# Fitting a minibinder to a hydrophobic site on an SRPBCC family protein

A surface made mostly of aromatic and aliphatic side chains offers a binder few charges or hydrogen bonds to pair with. Recognition must come largely from shape, by covering nonpolar groups without crowding them. That is the problem posed by this site on an SRPBCC family protein from Chlorobiales, approached here with a 72-residue minibinder.

Target sequence: MTDVFSSNTIALQSAPKGFVPHVHEYVFTVERPREKVWQWLNSTETFTESQIFPWRVEFVSPDRETPADFRVGVLNVHHGPMMMFSGVLTEIRDNEYRDLQYFYGSYVGSLRWIRPTRLQFWVSDAEGGGTTVKARLESFVLPALAGFWTWAQSLVWKQFPGDIRRAIKA

Starting binder: MDLDFSPMKGINYDTPEGKEEAMRHLFDILEAGYREHLRDEKGMSEEEIDKILKEPRKIFEKELKEYLKELQ

A model of the two together, with the target as the first chain:
Amino acid sequence: MTDVFSSNTIALQSAPKGFVPHVHEYVFTVERPREKVWQWLNSTETFTESQIFPWRVEFVSPDRETPADFRVGVLNVHHGPMMMFSGVLTEIRDNEYRDLQYFYGSYVGSLRWIRPTRLQFWVSDAEGGGTTVKARLESFVLPALAGFWTWAQSLVWKQFPGDIRRAIKA
Amino acid sequence: MDLDFSPMKGINYDTPEGKEEAMRHLFDILEAGYREHLRDEKGMSEEEIDKILKEPRKIFEKELKEYLKELQ
């Protein structure tokens, strides 16, 4: 039996009948040091303090004894009315890359609308100073919702450069 | 464009009625934002936008009904 939580053995979800694969990539550059941008992206407070009530974002340590933090094996849980999906942090390369693989759930609507499968972040040095950030989200979506999903993800990522500038002094 | 989530405030999310109200407000807010995007950034006519949004609205109504049944 494949270990669902292992980064080397997590089975990719197959597309449910009628769903199509969807990939959204968003790239931006911000005039802030790479290490600080990375620290911001890898702080659980960055995400828990920006929640829209009544939807919640939580990080859960699997061993229950250790407070949750960004590390391999920590669960990321989203829940609220008509939204429940969960993933596990499967790879972190400090100051470079993070991989979160979703193994259950759906964004908006139960399991029948948009099924996120993987969120990846990269940071690198930008030409001319600062940091380039790339976010990549893989999902399965109903075709009629693909345009909407692209737009909705853009709204979220478009906030990030401003949020980073406010959080990190120049 | 900033979305206005103020209609979501004060809802009792512990009841099926509150959950339904929240989801209807959420969908209406998102639908309005996406309509504005299609109109202002993609240059679509209201007729074209209505055609695009018809199936998402239908899907939403169906899924909300099923969700509320699962809570019973």

The site combines target loop residues, including F53, P54, W55, P81, M82, W113 and L142, with helical residues, including A144, L145, F148, W151 and L155. The binder meets them with an N-terminal loop and two helices. Each round makes one substitution in the binder and compares the result with the current lead, the best design so far.

All structures here are models, and every statement about binding is a prediction drawn from them rather than a measurement.

## Round 1: M1L

M1L, at the tip of the binder's N-terminal loop, leaves computed binding about the same. Methionine only grazes target L155, while leucine rests against target Q159. Elsewhere, binder F60 loses contact with target W113. The contacts shift without a net benefit, and the starting design remains the lead.

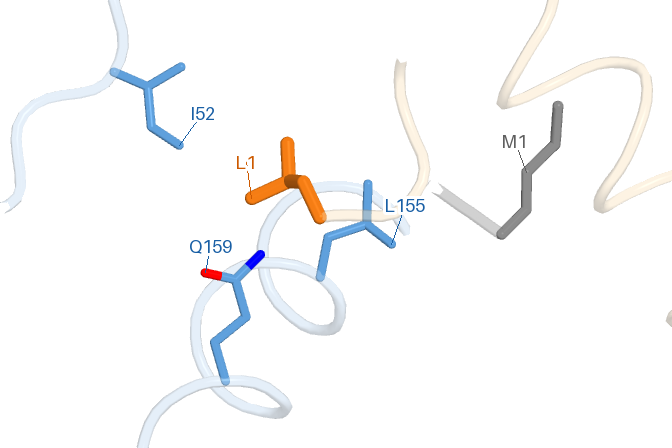
M1L near target I52, L155 and Q159, with the old binder laid onto the new pose; the old side chain is gray, the new one orange and target residues blue. Here and below, any dashes link polar atoms that lie close in one sampled model; the text goes by what most predictions agree on, which may be fewer bonds.

## Round 2: M23L

With M23L in helix 1, the modelled interface is essentially unchanged. Leucine keeps methionine's contact with target M82 and also reaches P81, while binder F27 loses contact with target W113. Either nonpolar side chain appears to suit this patch, and the lead keeps M23.

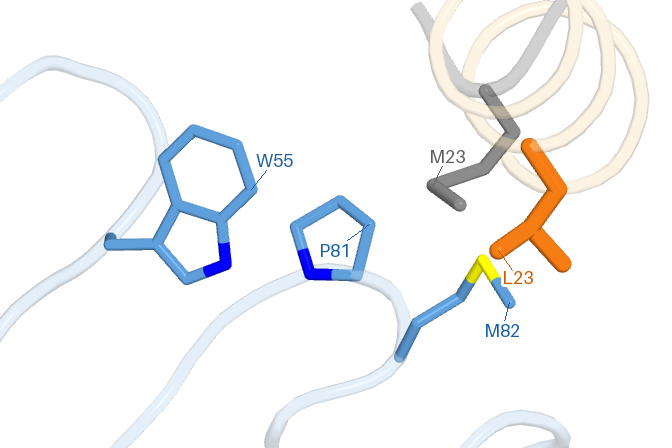
M23L with target W55, P81 and M82.

## Round 3: I59V

Computed binding holds steady when I59V shortens a side chain in helix 2. Isoleucine sits against target W113 and L142, whereas valine, one carbon smaller, only brushes them. The position seems to tolerate a looser nonpolar fit, but nothing is gained and I59 stays.

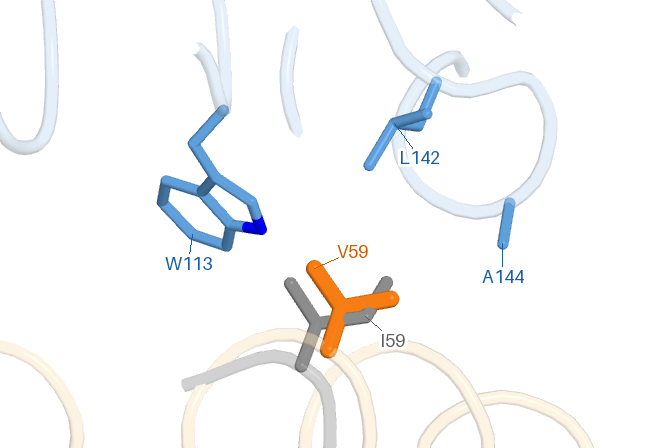
I59V with target W113, L142 and A144.

## Round 4: Y13P

Y13P, in the binder's loop, is expected to bind about as well as the lead. Proline touches target F53 and P54 just as tyrosine does, and binder E66 gains a salt bridge with target R112. An aromatic ring is apparently not required here. The lead is unchanged.

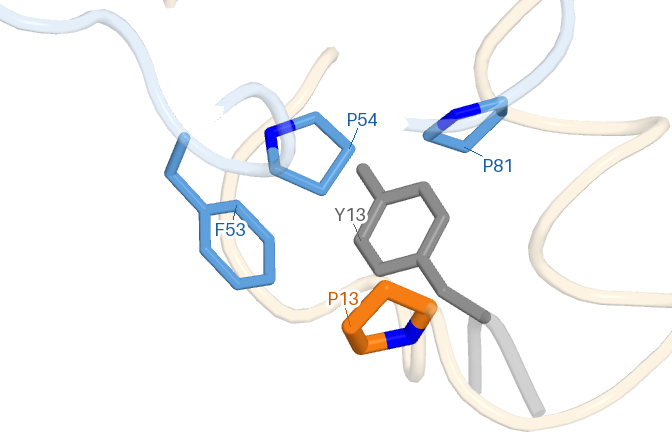
Y13P with target F53, P54 and P81.

## Round 5: F5M

The loop substitution F5M makes no appreciable difference to computed binding. Phenylalanine lies against target I52, which the more flexible methionine only skims. Meanwhile, binder I59 picks up target L145. The two changes may offset each other, and F5 is retained.

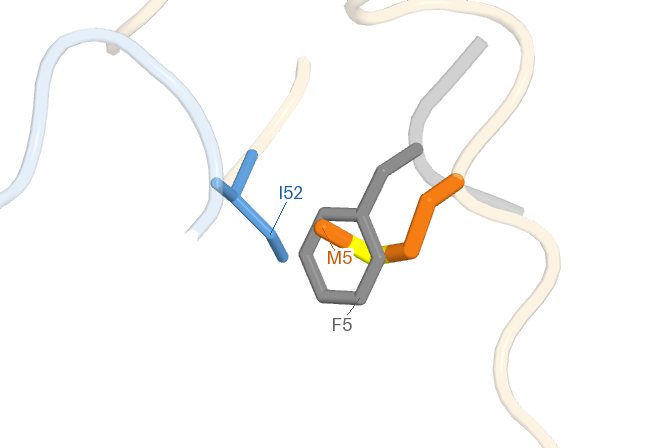
F5M with target I52.

## Round 6: E66A

After E66A in helix 2, the modelled interface neither improves nor deteriorates. Glutamate makes only marginal contact with target R112, and alanine has no consistent target contact. The acidic group probably contributes little in this pose. The starting design is still the lead.

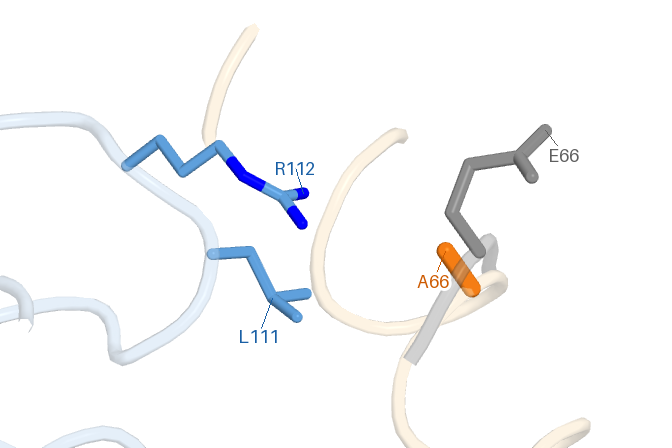
E66A with target L111 and R112.

## Round 7: Y13V

Y13V makes computed binding go up. Where tyrosine meets target F53 and P54, valine meets P54 and P81, touching prolines from separate stretches of the target chain. A compact, branched side chain may fit well between these nonpolar rings, although the contacts alone do not establish the cause. Y13V is carried forward in the new lead.

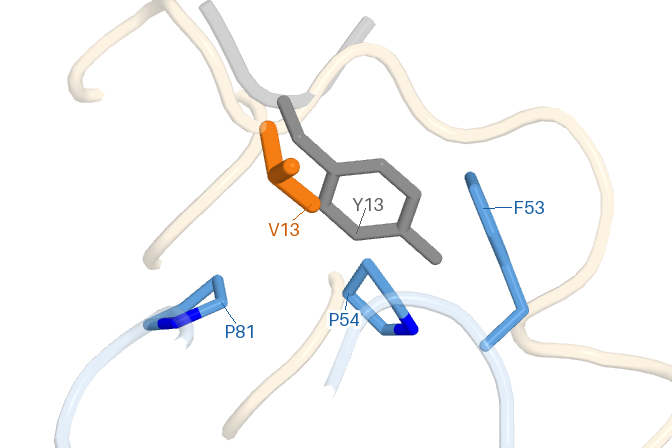
Y13V with target F53, P54 and P81.

## Round 8: L26R

The design carrying L26R in helix 1 is expected to be a far weaker binder. Leucine lies against the indole ring of target W55. With arginine, the complex cannot be modelled reliably, so there are no new contacts to interpret. A plausible inference is that a long, charged side chain fits poorly in a nonpolar space shaped for leucine. The lead keeps L26.

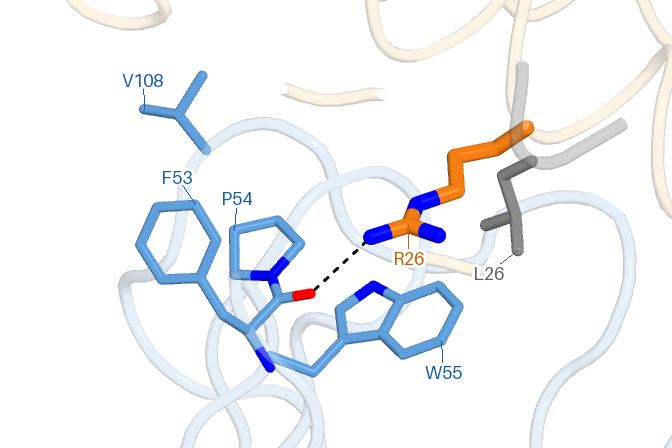
L26R with target F53, P54, W55 and V108.

## Round 9: L30V

The modelled interface deteriorates with L30V, also in helix 1. Leucine contacts target F148, and valine contacts both F148 and W151, while binder V13 loses target P81. Touching an additional residue need not mean fitting better. Valine is shorter and less favorable in a helix, and either property could contribute. L30 stays.

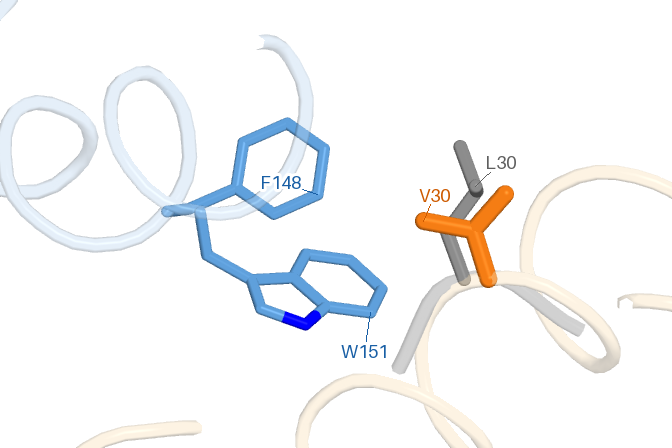
L30V with target F148 and W151.

## Round 10: I59D

Computed binding goes down with I59D in helix 2. Aspartate still touches target W113 but gives up isoleucine's contact with L142, and binder E55 loses target A144. Since the smaller valine is tolerated in round 3, the likelier problem is charge: a carboxylate sheds water at a cost that these nonpolar neighbors cannot repay. The lead keeps I59.

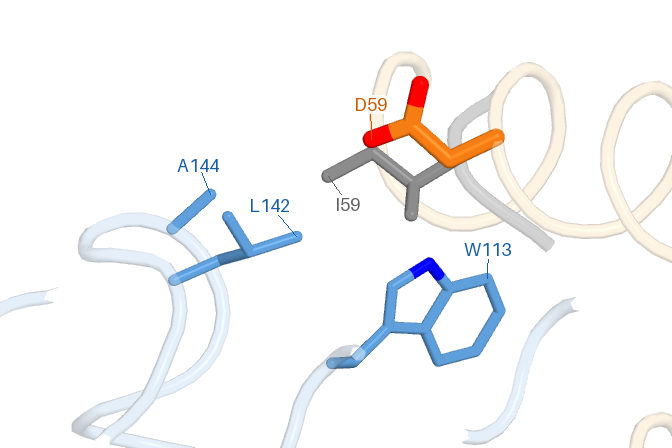
I59D with target W113, L142 and A144.

## Round 11: M1L

M1L, now made in the lead containing V13, improves the modelled interface. In this background methionine rests on target W151, while leucine makes only light contact with L155. These contacts do not explain the gain. The contrast with round 1 suggests that a substitution's effect can depend on the rest of the binder. The lead now carries M1L and Y13V.

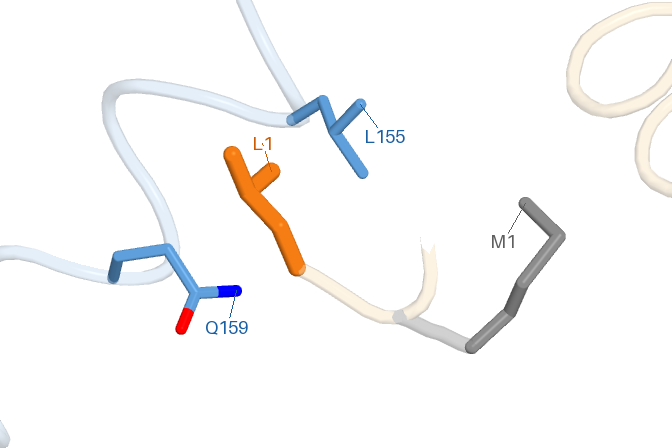
M1L near target L155 and Q159, with the old binder laid onto the new pose.

## Round 12: E66A

Repeating E66A in the current lead leaves computed binding about level. This time glutamate does form a salt bridge with target R112, which alanine reduces to a glancing contact. Binder V13 also gains target F53. The ion pair appears dispensable, perhaps because water competes for both charges. Without an improvement, E66 remains.

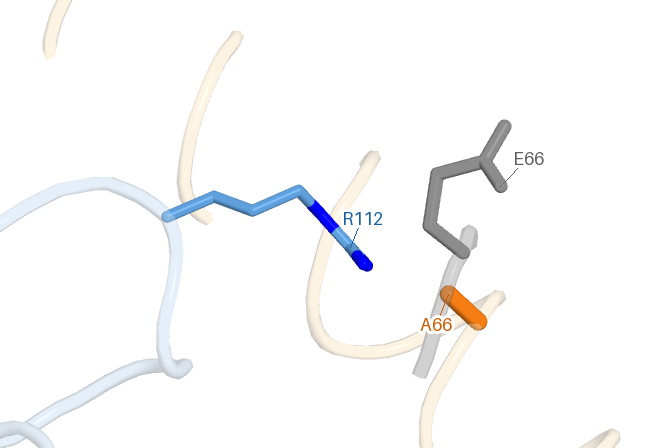
E66A with target R112.

## Round 13: L26I

With L26I in helix 1, computed binding goes down sharply. Isoleucine still touches target W55, as leucine does, but binder M8 loses W55 and binder L64 loses target M82. The two isomers differ in where they branch, and isoleucine's branch next to the backbone may disturb the local fit. Together with round 8, this suggests that shape matters here and hydrophobicity alone is not enough. L26 is kept.

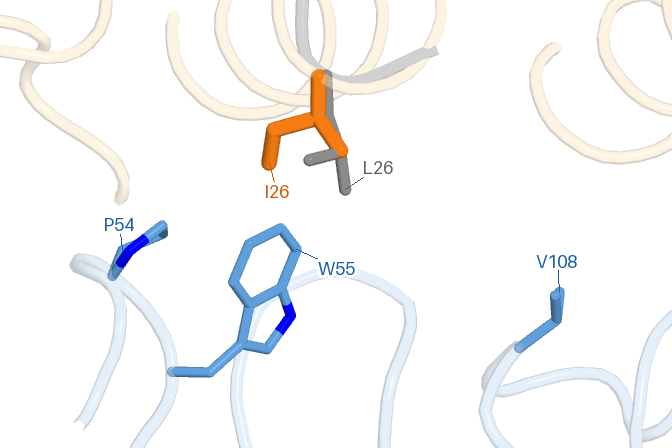
L26I with target P54, W55 and V108.

## Round 14: L3F

L3F, in the N-terminal loop, is expected to give a much weaker binder. Leucine contacts target L155, and phenylalanine keeps that contact while adding W151. The rigid ring may be awkward to accommodate, but the contacts do not account for so large a decline. The lead retains L3.

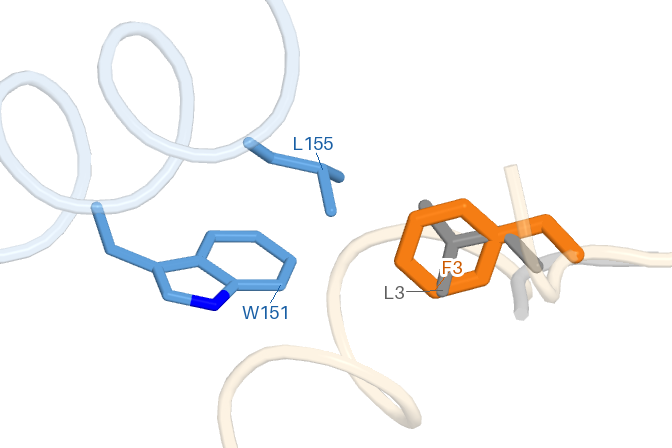
L3F with target W151 and L155.

## Round 15: P56I

P56I in helix 2 yields a design expected to be a stronger binder. Both proline and isoleucine contact target L145, and binder L30 now also reaches target W151. Isoleucine offers more nonpolar surface and restores the backbone NH that proline lacks, so better packing or a more regular helix could be responsible. P56I joins M1L and Y13V in the lead.

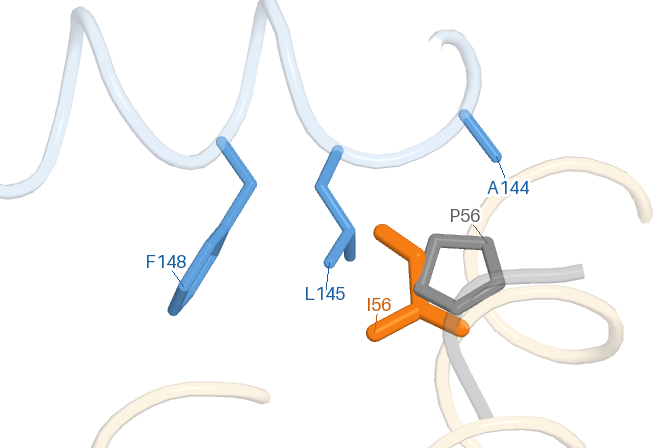
P56I with target A144, L145 and F148.

## Round 16: V13L

The loop substitution V13L causes the modelled interface to deteriorate. In the current lead valine contacts target F53 and P54, and leucine does the same, but binder M8 loses target W55. Size alone is an unlikely explanation, since bulky tyrosine and small proline perform alike in round 4. Leucine's particular shape may suit the loop less well. V13 stays.

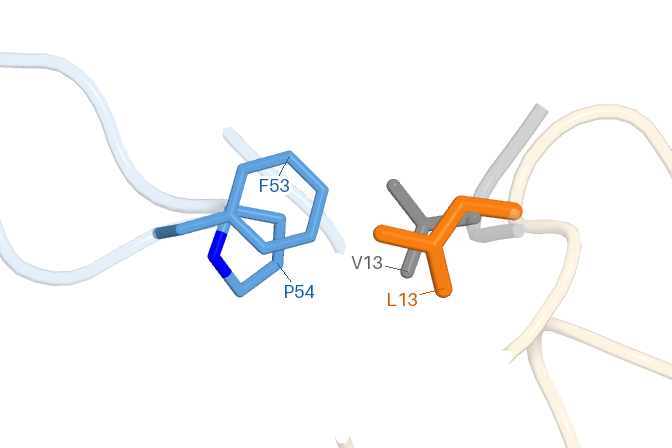
V13L with target F53 and P54.

## Round 17: V13W

V13W leaves computed binding roughly where it is. Tryptophan keeps valine's contacts with target F53 and P54 and extends to W55 and P81. However, binder M8, M23 and L64 lose target W55, P81 and M82, respectively. The large ring seems to replace its neighbors' contacts with its own, and the lead keeps V13. The M8 and L64 losses also occur in round 13, so by themselves they are unlikely to explain that decline.

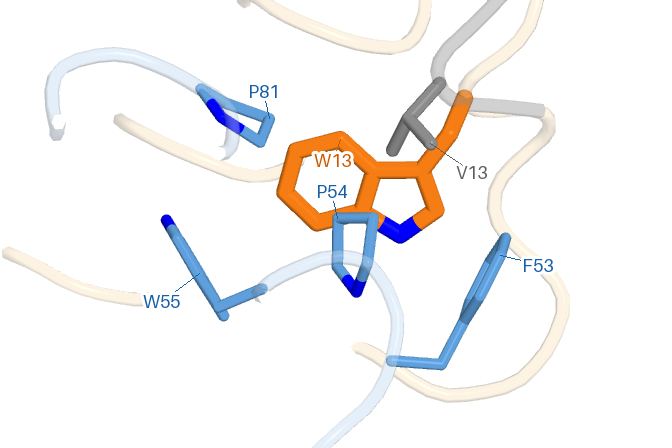
V13W with target F53, P54, W55 and P81.

## The final design

The best design overall is the lead from round 15, carrying M1L, Y13V and P56I. It is expected to be a far stronger binder than the starting design, and its interface is modelled with confidence.

Final binder: LDLDFSPMKGINVDTPEGKEEAMRHLFDILEAGYREHLRDEKGMSEEEIDKILKEIRKIFEKELKEYLKELQ

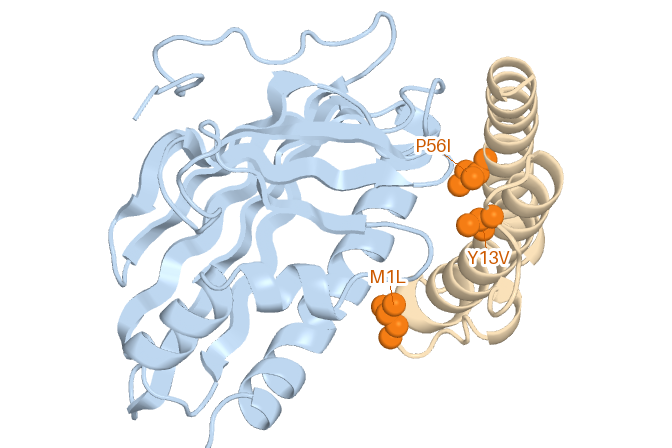
The whole final complex, with the target pale blue, the binder pale orange and side chains that differ from the start shown as orange spheres.

## What this target wants from a binder

The predictions favor nonpolar side chains of well-matched shape across the site. At the target loops, binder L26, M8 and M23 meet W55, and V13 covers F53 and P54. Binder K19, M23, L64 and Y67 share the patch formed by target P81 and M82. Position 26 is especially sensitive and favors leucine over both isoleucine and arginine. Position 13 favors valine, with tryptophan comparable, while position 23 accepts methionine or leucine.

Along the target's helical surface, the models favor leucine at binder positions 1 and 3, beside L155, and at position 30, against F148 and W151. Binder Y34 and H37 also contact W151, and Y34 forms a hydrogen bond to the backbone of target F148, though neither position is tested by substitution. In helix 2, isoleucine is preferred to proline at position 56, beside target L145. Position 59 suits isoleucine or valine near target W113 and L142, whereas the salt bridge from binder E66 appears optional.

The predictions argue against charge at positions 26 and 59, branching next to the backbone at 26 and 30, phenylalanine at 3 and leucine at 13. They favor side chains that fit together with their neighbors over ones that simply touch more of the target.